Antibody Fv design against a gammaproteobacterial tetratricopeptide repeat protein

Target sequence (possibly a single domain of the protein): MSAPHLVVDKQAAEQGDSSAQNELGVRYADGEDVPQNDRIAAIWLRKAAEQGNPSAHLNLGGVYERGQGVPQDYKLAYVWYSIATANGTIFGKTSQDNVAKKLTPAELAAAQTLAAQYFEKYQPKQ

Starting Fv: VH: EVKLLESGGGLVKPGGSLKLSCTASGITVSDYLMSWVRQIPEKRLEWVASIYDDGSTHYPDSVAGRFTISRDNVRNILYLQMSSLRSEDTALYYCARIEPLTYWGQGTLVTVSS VL: DIVMTQAAFSNPVTLGTSASISCRSTKSLSGFQEDKGLYWYLQKPGQSPQLLIYQLSKRASGVPNRFSSSGSGTDFTLRISRVEAEDVGVYYCAQGTLWPITFGGGTKLEIK

Modelled complex:
Amino acid sequence: MSAPHLVVDKQAAEQGDSSAQNELGVRYADGEDVPQNDRIAAIWLRKAAEQGNPSAHLNLGGVYERGQGVPQDYKLAYVWYSIATANGTIFGKTSQDNVAKKLTPAELAAAQTLAAQYFEKYQPKQ
Amino acid sequence: EVKLLESGGGLVKPGGSLKLSCTASGITVSDYLMSWVRQIPEKRLEWVASIYDDGSTHYPDSVAGRFTISRDNVRNILYLQMSSLRSEDTALYYCARIEPLTYWGQGTLVTVSS
Amino acid sequence: DIVMTQAAFSNPVTLGTSASISCRSTKSLSGFQEDKGLYWYLQKPGQSPQLLIYQLSKRASGVPNRFSSSGSGTDFTLRISRVEAEDVGVYYCAQGTLWPITFGGGTKLEIK
Repeated sequence: MSAPHLVVDKQAAEQGDSSAQNELGVRYADGEDVPQNDRIAAIWLRKAAEQGNPSAHLNLGGVYERGQGVPQDYKLAYVWYSIATANGTIFGKTSQDNVAKKLTPAELAAAQTLAAQYFEKYQPKQ
Repeated sequence: EVKLLESGGGLVKPGGSLKLSCTASGITVSDYLMSWVRQIPEKRLEWVASIYDDGSTHYPDSVAGRFTISRDNVRNILYLQMSSLRSEDTALYYCARIEPLTYWGQGTLVTVSS
Repeated sequence: DIVMTQAAFSNPVTLGTSASISCRSTKSLSGFQEDKGLYWYLQKPGQSPQLLIYQLSKRASGVPNRFSSSGSGTDFTLRISRVEAEDVGVYYCAQGTLWPITFGGGTKLEIK
């Protein structure tokens, strides 16, 4: 990646490149080369996740688990981690299992149902 | 100190089977994502199997259906059962824990030759 | 599958000078700080690979600070300042973000 990386990433992200959207979201979440901003991070990560980017599914799960730019929600964290795992992320499974432990049996069942619906909707482009 | 020691390599004919073992100390194999990685001498490293702490497994297409990773949690041993072996499976086979920190064994050589 | 690409040889370097080894991935490896799944390994002749760098930029225990790693997206660099004779070997990058785990082809560090 040549400099200036942020300007190029923002242009690609605005043009719909899901990898650039995920990268920009992570930069805002970490405050790397931009002032840290969880709300902006969540917006970009959601855009990438809706295009089926598996890394964005993992990252969005983390956003909900920690309440970063959105209200904390362990059910939605489980949902996005489940999709990330099903779409091939290596460490999504550990994260999915950890948040499952924070859910009641009824909440887990509801989250599993929603995960199946979102999995159908947010498939990665092959 | 983490130690991983592979054994069970050897010469085998195409179509044959071989079971590799990895004796672990300093870590509990059932607590981690454990893997087998192979290396053709002086060539590329290729991942060939992993098993999660809950027992679920992953394989690349090149060995899926022919290789099975398993473990004995009591004896702290990781296994790789290889069947339908081909000449391209000839390699040095490493037992490894990749995450969070990587530990490699010394490797055991498998040679598939007619 | 994410392909990790390295040149087979580095530019030869004089002892005591700096070397850089490049690695490219076919997909972005971006994640939260602790979830960046890029690794660097050194394999010295006759030895198993040894971990140098994990999580993109963290040095493994016992690795001197003259080794550093940087990069983002798809482009990654291992830098070795003040190259020593003991640094000779093959350097592999690897990604552990998406199944399957994949390794670069390795870059041999050459000393003039």

The site on this tetratricopeptide repeat protein is mostly helical, including N22 to D30 and S55 to R66, and also takes in the G88 to I90 loop and nearby F91, K93 and D97. Antibody residues carry H: for the heavy chain or L: for the light chain and are numbered sequentially along each; target residues have no prefix. At the start, CDR-L1 lies against the helices, CDR-L3 runs along the loop, CDR-H2 reaches I90 and K93, and H:E99 of CDR-H3 rests on F91.

All structures here are models, so every effect on binding is a prediction and not a measurement. Each candidate is made from the baseline, the best design so far, and compared with it.

The first candidate substitutes K to M at position L:36 in CDR-L1, where the lysine only grazes E32. It ranks about level with the baseline and is not kept. The methionine just brushes F91, so the charge appears to matter little at this edge of the interface.

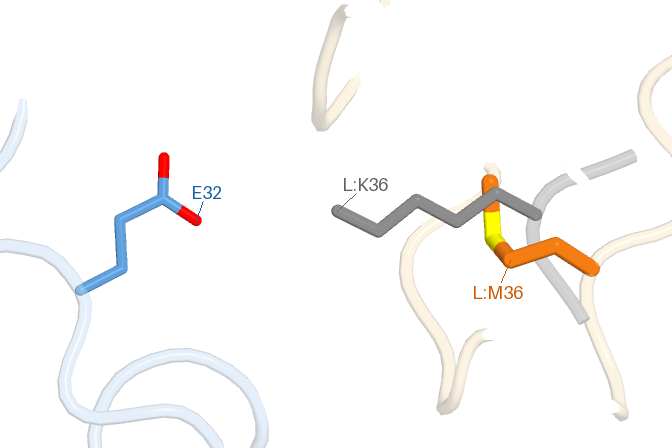
K to M at L:36 beside E32, with the old side chain in gray, the new one in orange and target residues in blue. The close-ups each come from a single predicted structure, whose polar contacts are dashed; the text follows the consensus of the predictions, so the two can differ.

Next comes Y to G at position H:52 in CDR-H2. The tyrosine hydrogen-bonds to the I90 backbone and packs against K93. This candidate scores below the baseline. Glycine makes no stable contact, and although L:S28 gains a hydrogen bond to E23, L:S30 loses its backbone bond to N22. The likely cost is the loss of a side chain that offers both a hydroxyl and a flat ring for the lysine to lie on.

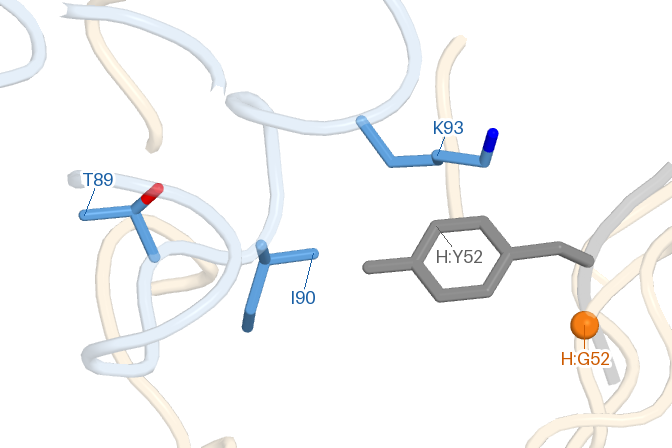
Y to G at H:52, with T89, I90 and K93.

Another candidate pairs Y to K at position H:52 with L to V at position L:98, a CDR-L3 residue that packs on T89. By the model it is far less likely to bind. It has no reliable placement on the target, so its contacts cannot be read. A lysine near K93 could be repelled and valine has less reach than leucine, but the two effects cannot be separated.

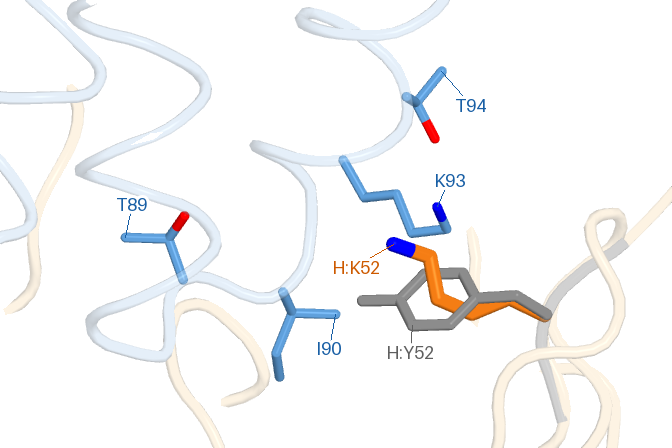
Y to K at H:52, overlaid on the baseline's pose, with T89, I90, K93 and T94.

Q to P at position L:33 is combined with T to Q at position L:97. The CDR-L1 glutamine hardly reaches D30, while the CDR-L3 threonine makes a backbone-to-backbone hydrogen bond with I90. The pair ranks better, and both substitutions enter the baseline. The proline packs on L58 and L:Q97 keeps the I90 bond, though L:S30 loses its bond to N22 and L:F32 leaves R66. Proline may stiffen the loop while adding nonpolar contact, but neither substitution can be credited alone.

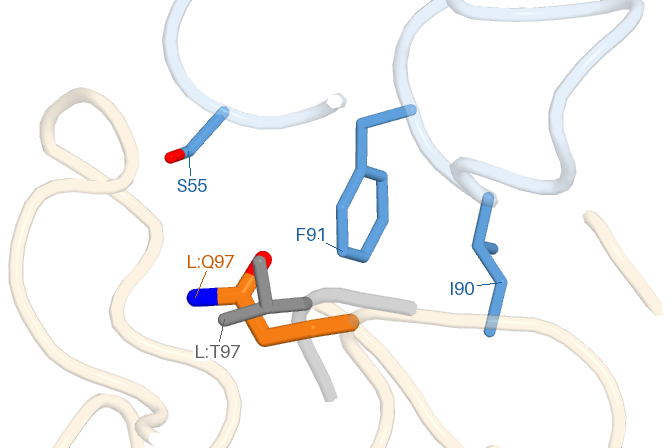
T to Q at L:97, with S55, I90 and F91.

The following candidate has Y to D at position H:32 in CDR-H1 and F to L at position L:32 in CDR-L1. The tyrosine has no lasting target contact, and the phenylalanine at this stage packs on S55 and L58. The result ranks worse and is dropped. The aspartate also stays clear of the target, while the leucine packs on N59 and hydrogen-bonds to it through its backbone. These contacts do not show which substitution is responsible.

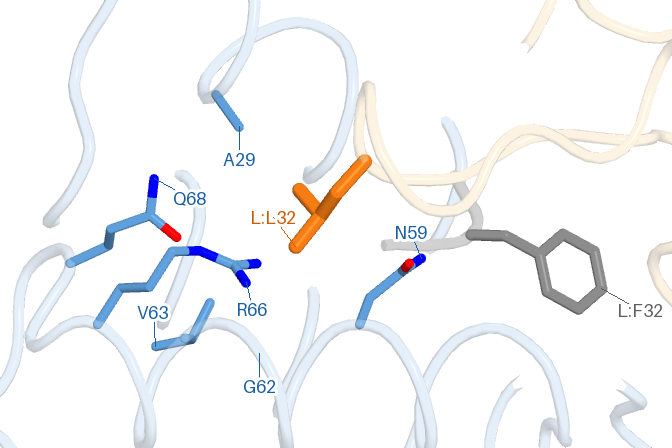
F to L at L:32, with the baseline overlaid on the new pose, near A29, N59, G62, V63, R66 and Q68.

W to F at position L:99 alters a CDR-L3 residue that packs on G88 and I90 and bonds backbone to backbone with G88. It scores below the baseline. Phenylalanine retains the bond and the I90 contact but no longer covers G88. Glycine leaves the target's backbone exposed, and the broad indole probably fits that flat surface better.

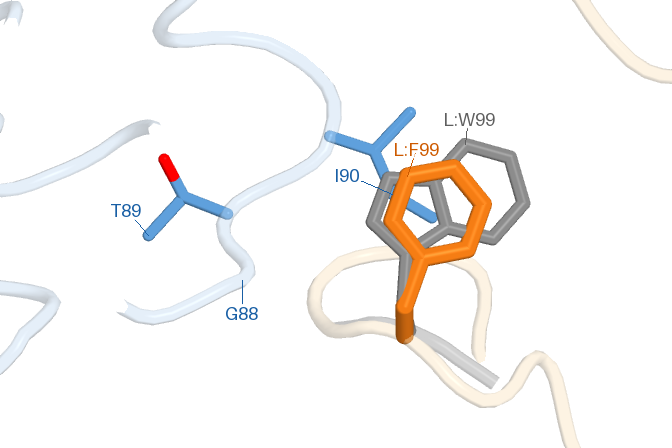
W to F at L:99, with G88, T89 and I90.

S to T at position L:28 adds a methyl group to a CDR-L1 residue with no consistent target contact. The model finds this candidate less likely to bind. The threonine only skims E23, which does not explain the decline.

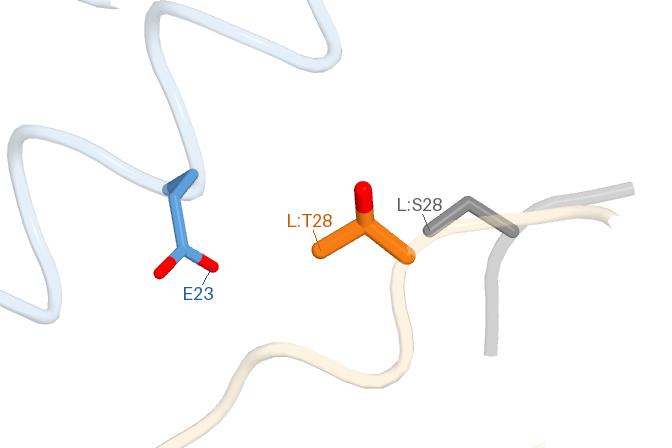
S to T at L:28, beside E23.

P to H at position L:33 comes with I to L at position L:101 in CDR-L3. The proline packs on L58 and the isoleucine on I90. This combination ranks worse. The histidine gives up L58 for a faint touch on R66, the leucine still packs on I90, and L:F32 gains L45. Losing the proline's packing is a plausible cause, although the leucine may contribute.

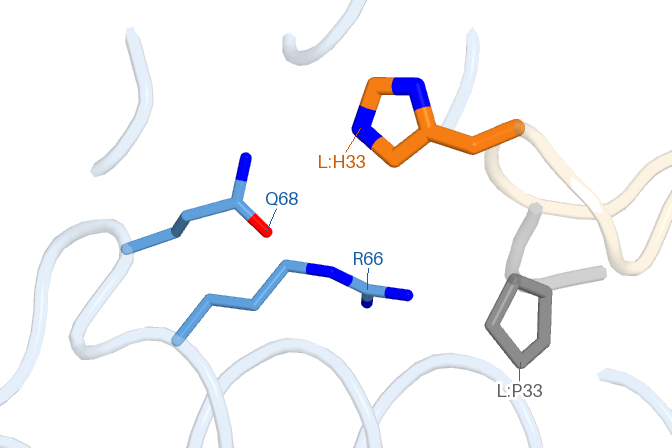
P to H at L:33, with the baseline overlaid on the new pose, near R66 and Q68.

Y to Q at position H:52 and W to M at position L:99 replace the aromatic residues that hold I90 with K93 and with G88, respectively. The candidate scores far below the baseline, and the model cannot settle on how it docks. Changing either position alone has already proved unfavorable, so flexible side chains at both probably leave the target loop poorly held.

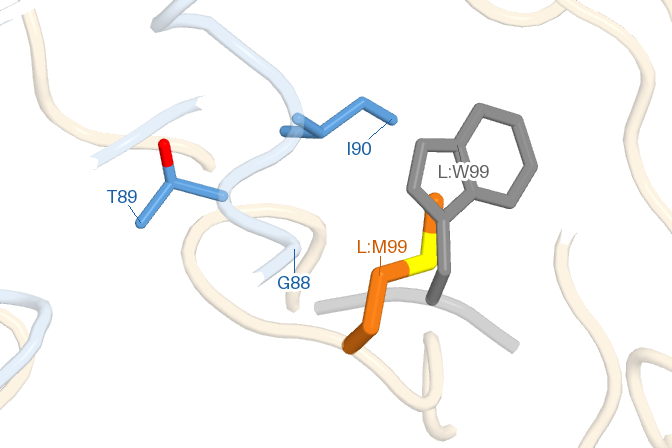
W to M at L:99, with G88, T89 and I90.

D to F at position L:35 replaces a CDR-L1 aspartate that only just reaches F91. By the model this candidate is more likely to bind, and it becomes the baseline. The new ring packs among L58, N59, Y81 and F91. Nearby, L:S30 regains its backbone bond to N22, and L:F32 adds a backbone bond to N59 and packing on G62. This largely hydrophobic patch likely suits a ring better than a carboxylate, which is costly to bury, and filling it seems to seat the rest of the loop.

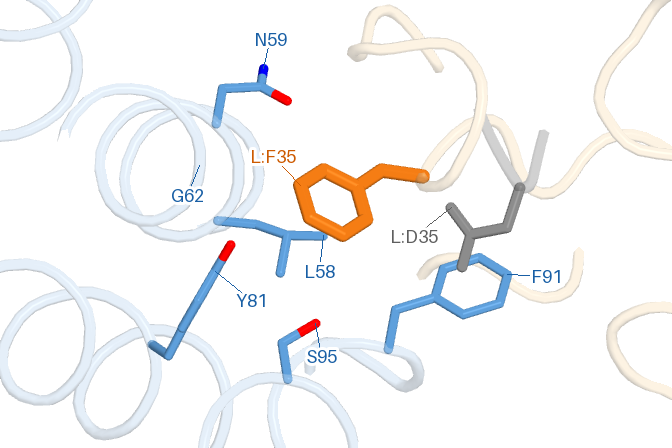
D to F at L:35, with L58, N59, G62, Y81, F91 and S95.

Within CDR-L3, G to P at position L:96 is paired with W to Y at position L:99. The glycine lightly touches I90 and F91, and the tryptophan holds G88 and I90. The pair ranks worse. Both new residues keep the contacts of the old ones, while L:F32 loses R66. The contacts give no clear reason, though proline could strain the loop and tyrosine offers a smaller face than tryptophan.

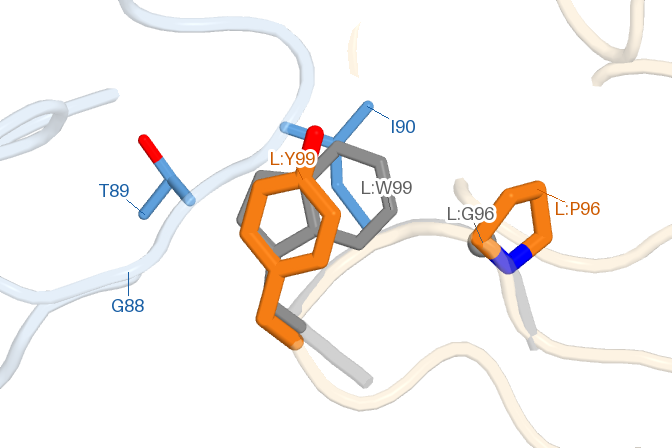
W to Y at L:99 and G to P at L:96, with G88, T89 and I90.

S to R at position L:30 is tried with I to L at position L:101. The CDR-L1 serine packs on E23 and bonds through its backbone to N22, and the isoleucine packs on I90. The candidate scores below the baseline. The arginine packs on E23 and V26 and forms salt bridges with E23 and E32, but it loses the N22 bond and approaches the like-charged R27. L:F32 also leaves G62. The new bridges may not repay these costs, but the leucine, still on I90, appears in both this and an earlier lower-ranked pair and could be at fault.

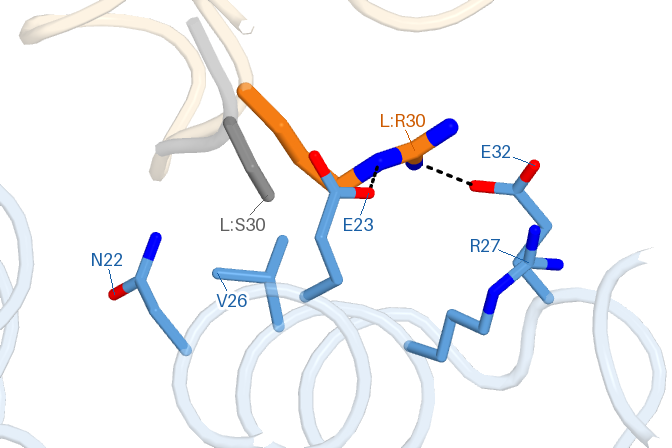
S to R at L:30, with N22, E23, V26, R27 and E32.

K to L at position L:36 replaces a lysine now in marginal contact with D30 and F91. The score is essentially unchanged, and the lysine stays. Leucine merely grazes F91, and L:F32 loses G62 and R66 at no evident cost. As with methionine, the position seems too peripheral to reward a hydrophobic side chain.

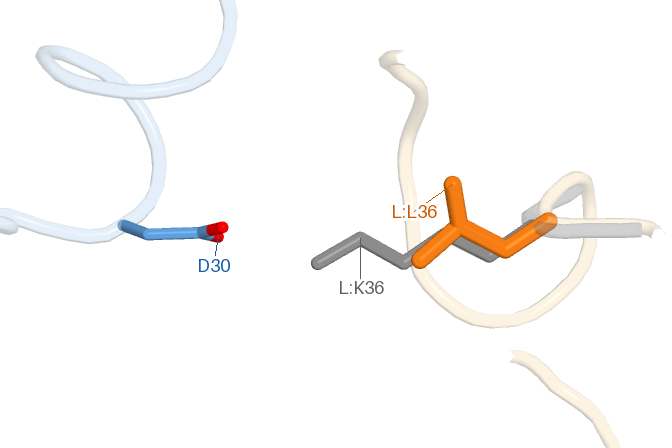
K to L at L:36, beside D30.

Y to I at position H:52 accompanies F to N at position L:32. The tyrosine holds I90 and K93; the phenylalanine packs on A29, N59, G62, V63 and R66 and has a backbone bond to N59. The candidate ranks far worse. Isoleucine still packs on K93 but cannot hydrogen-bond to I90. Asparagine keeps the backbone bond and adds one to the N59 backbone, yet packs only on N59, while L:K36 gains a salt bridge to D30. The added polar contacts apparently cannot make up for the losses across the two positions.

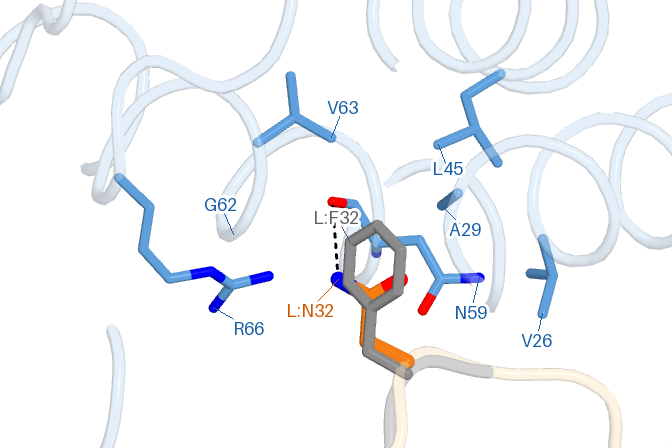
F to N at L:32, with V26, A29, L45, N59, G62, V63 and R66.

Q to A at position L:97 trims a glutamine that now hydrogen-bonds to S55 as well as pairing with the I90 backbone. It ranks about the same, so glutamine is retained. Alanine loses the S55 bond and keeps the backbone one, suggesting that the main chain does the useful work here.

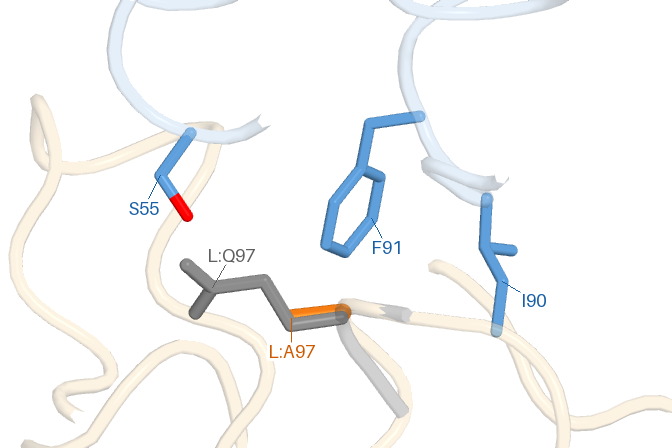
Q to A at L:97, with S55, I90 and F91.

F to L at position L:32 returns, this time with G to L at position L:96. The phenylalanine spans A29, N59, G62, V63 and R66, and the glycine has only slight contact with I90 and F91. The candidate scores above the baseline, and both substitutions are kept. L:L32 retains the N59 backbone bond and packs on N59 and G62, L:L96 still only brushes I90 and F91, and L:K36 forms a salt bridge with D30. The contacts do not clearly explain the gain, though a better-supported loop shape is possible. Leucine at L:32 ranked worse with a different partner and baseline, so it cannot be credited by itself.

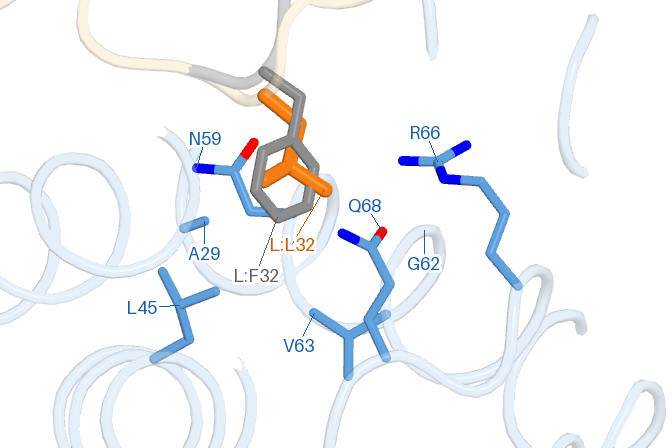
F to L at L:32, with A29, L45, N59, G62, V63, R66 and Q68.

This candidate is the best overall, ranking far better than the start with a confidently predicted interface. It differs by L:L32, L:P33, L:F35, L:L96 and L:Q97.

Final Fv: VH: EVKLLESGGGLVKPGGSLKLSCTASGITVSDYLMSWVRQIPEKRLEWVASIYDDGSTHYPDSVAGRFTISRDNVRNILYLQMSSLRSEDTALYYCARIEPLTYWGQGTLVTVSS VL: DIVMTQAAFSNPVTLGTSASISCRSTKSLSGLPEFKGLYWYLQKPGQSPQLLIYQLSKRASGVPNRFSSSGSGTDFTLRISRVEAEDVGVYYCAQLQLWPITFGGGTKLEIK

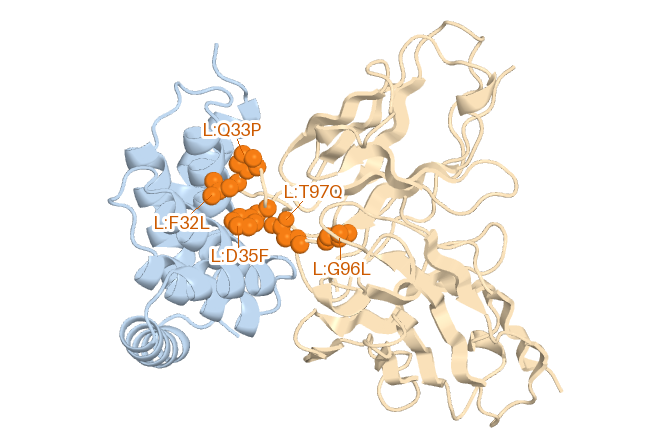
The final complex, with the target in pale blue, the Fv in pale orange and side chains that differ from the start as orange spheres.

The predictions favor a binder that grips the G88 to I90 loop and fills the hydrophobic patch beside it. The grip comes from tyrosine at H:52, tryptophan at L:99 and the backbone bonds of L:97 and L:99, supported by L:L98 on T89 and L:I101 on I90. The patch of L58, Y81 and F91 suits phenylalanine at L:35. Along the helices, the favored arrangement has serines at L:28 and L:30, proline at L:33, and a nonpolar residue at L:32 with its backbone bonded to N59, the best being leucine together with L:L96.

Salt bridges link H:D54 to K93, L:E34 to R66 and L:K36 to D30 in the final model, while H:D53 and H:D54 sit near the like-charged D97; of these binder positions only L:36 was varied. Side chains at L:36 and L:97 appear to have some latitude. The predictions argue against replacing H:Y52, shrinking L:W99, leaving an acid at L:35, or giving up packing and backbone bonds in exchange for extra polar side-chain contacts.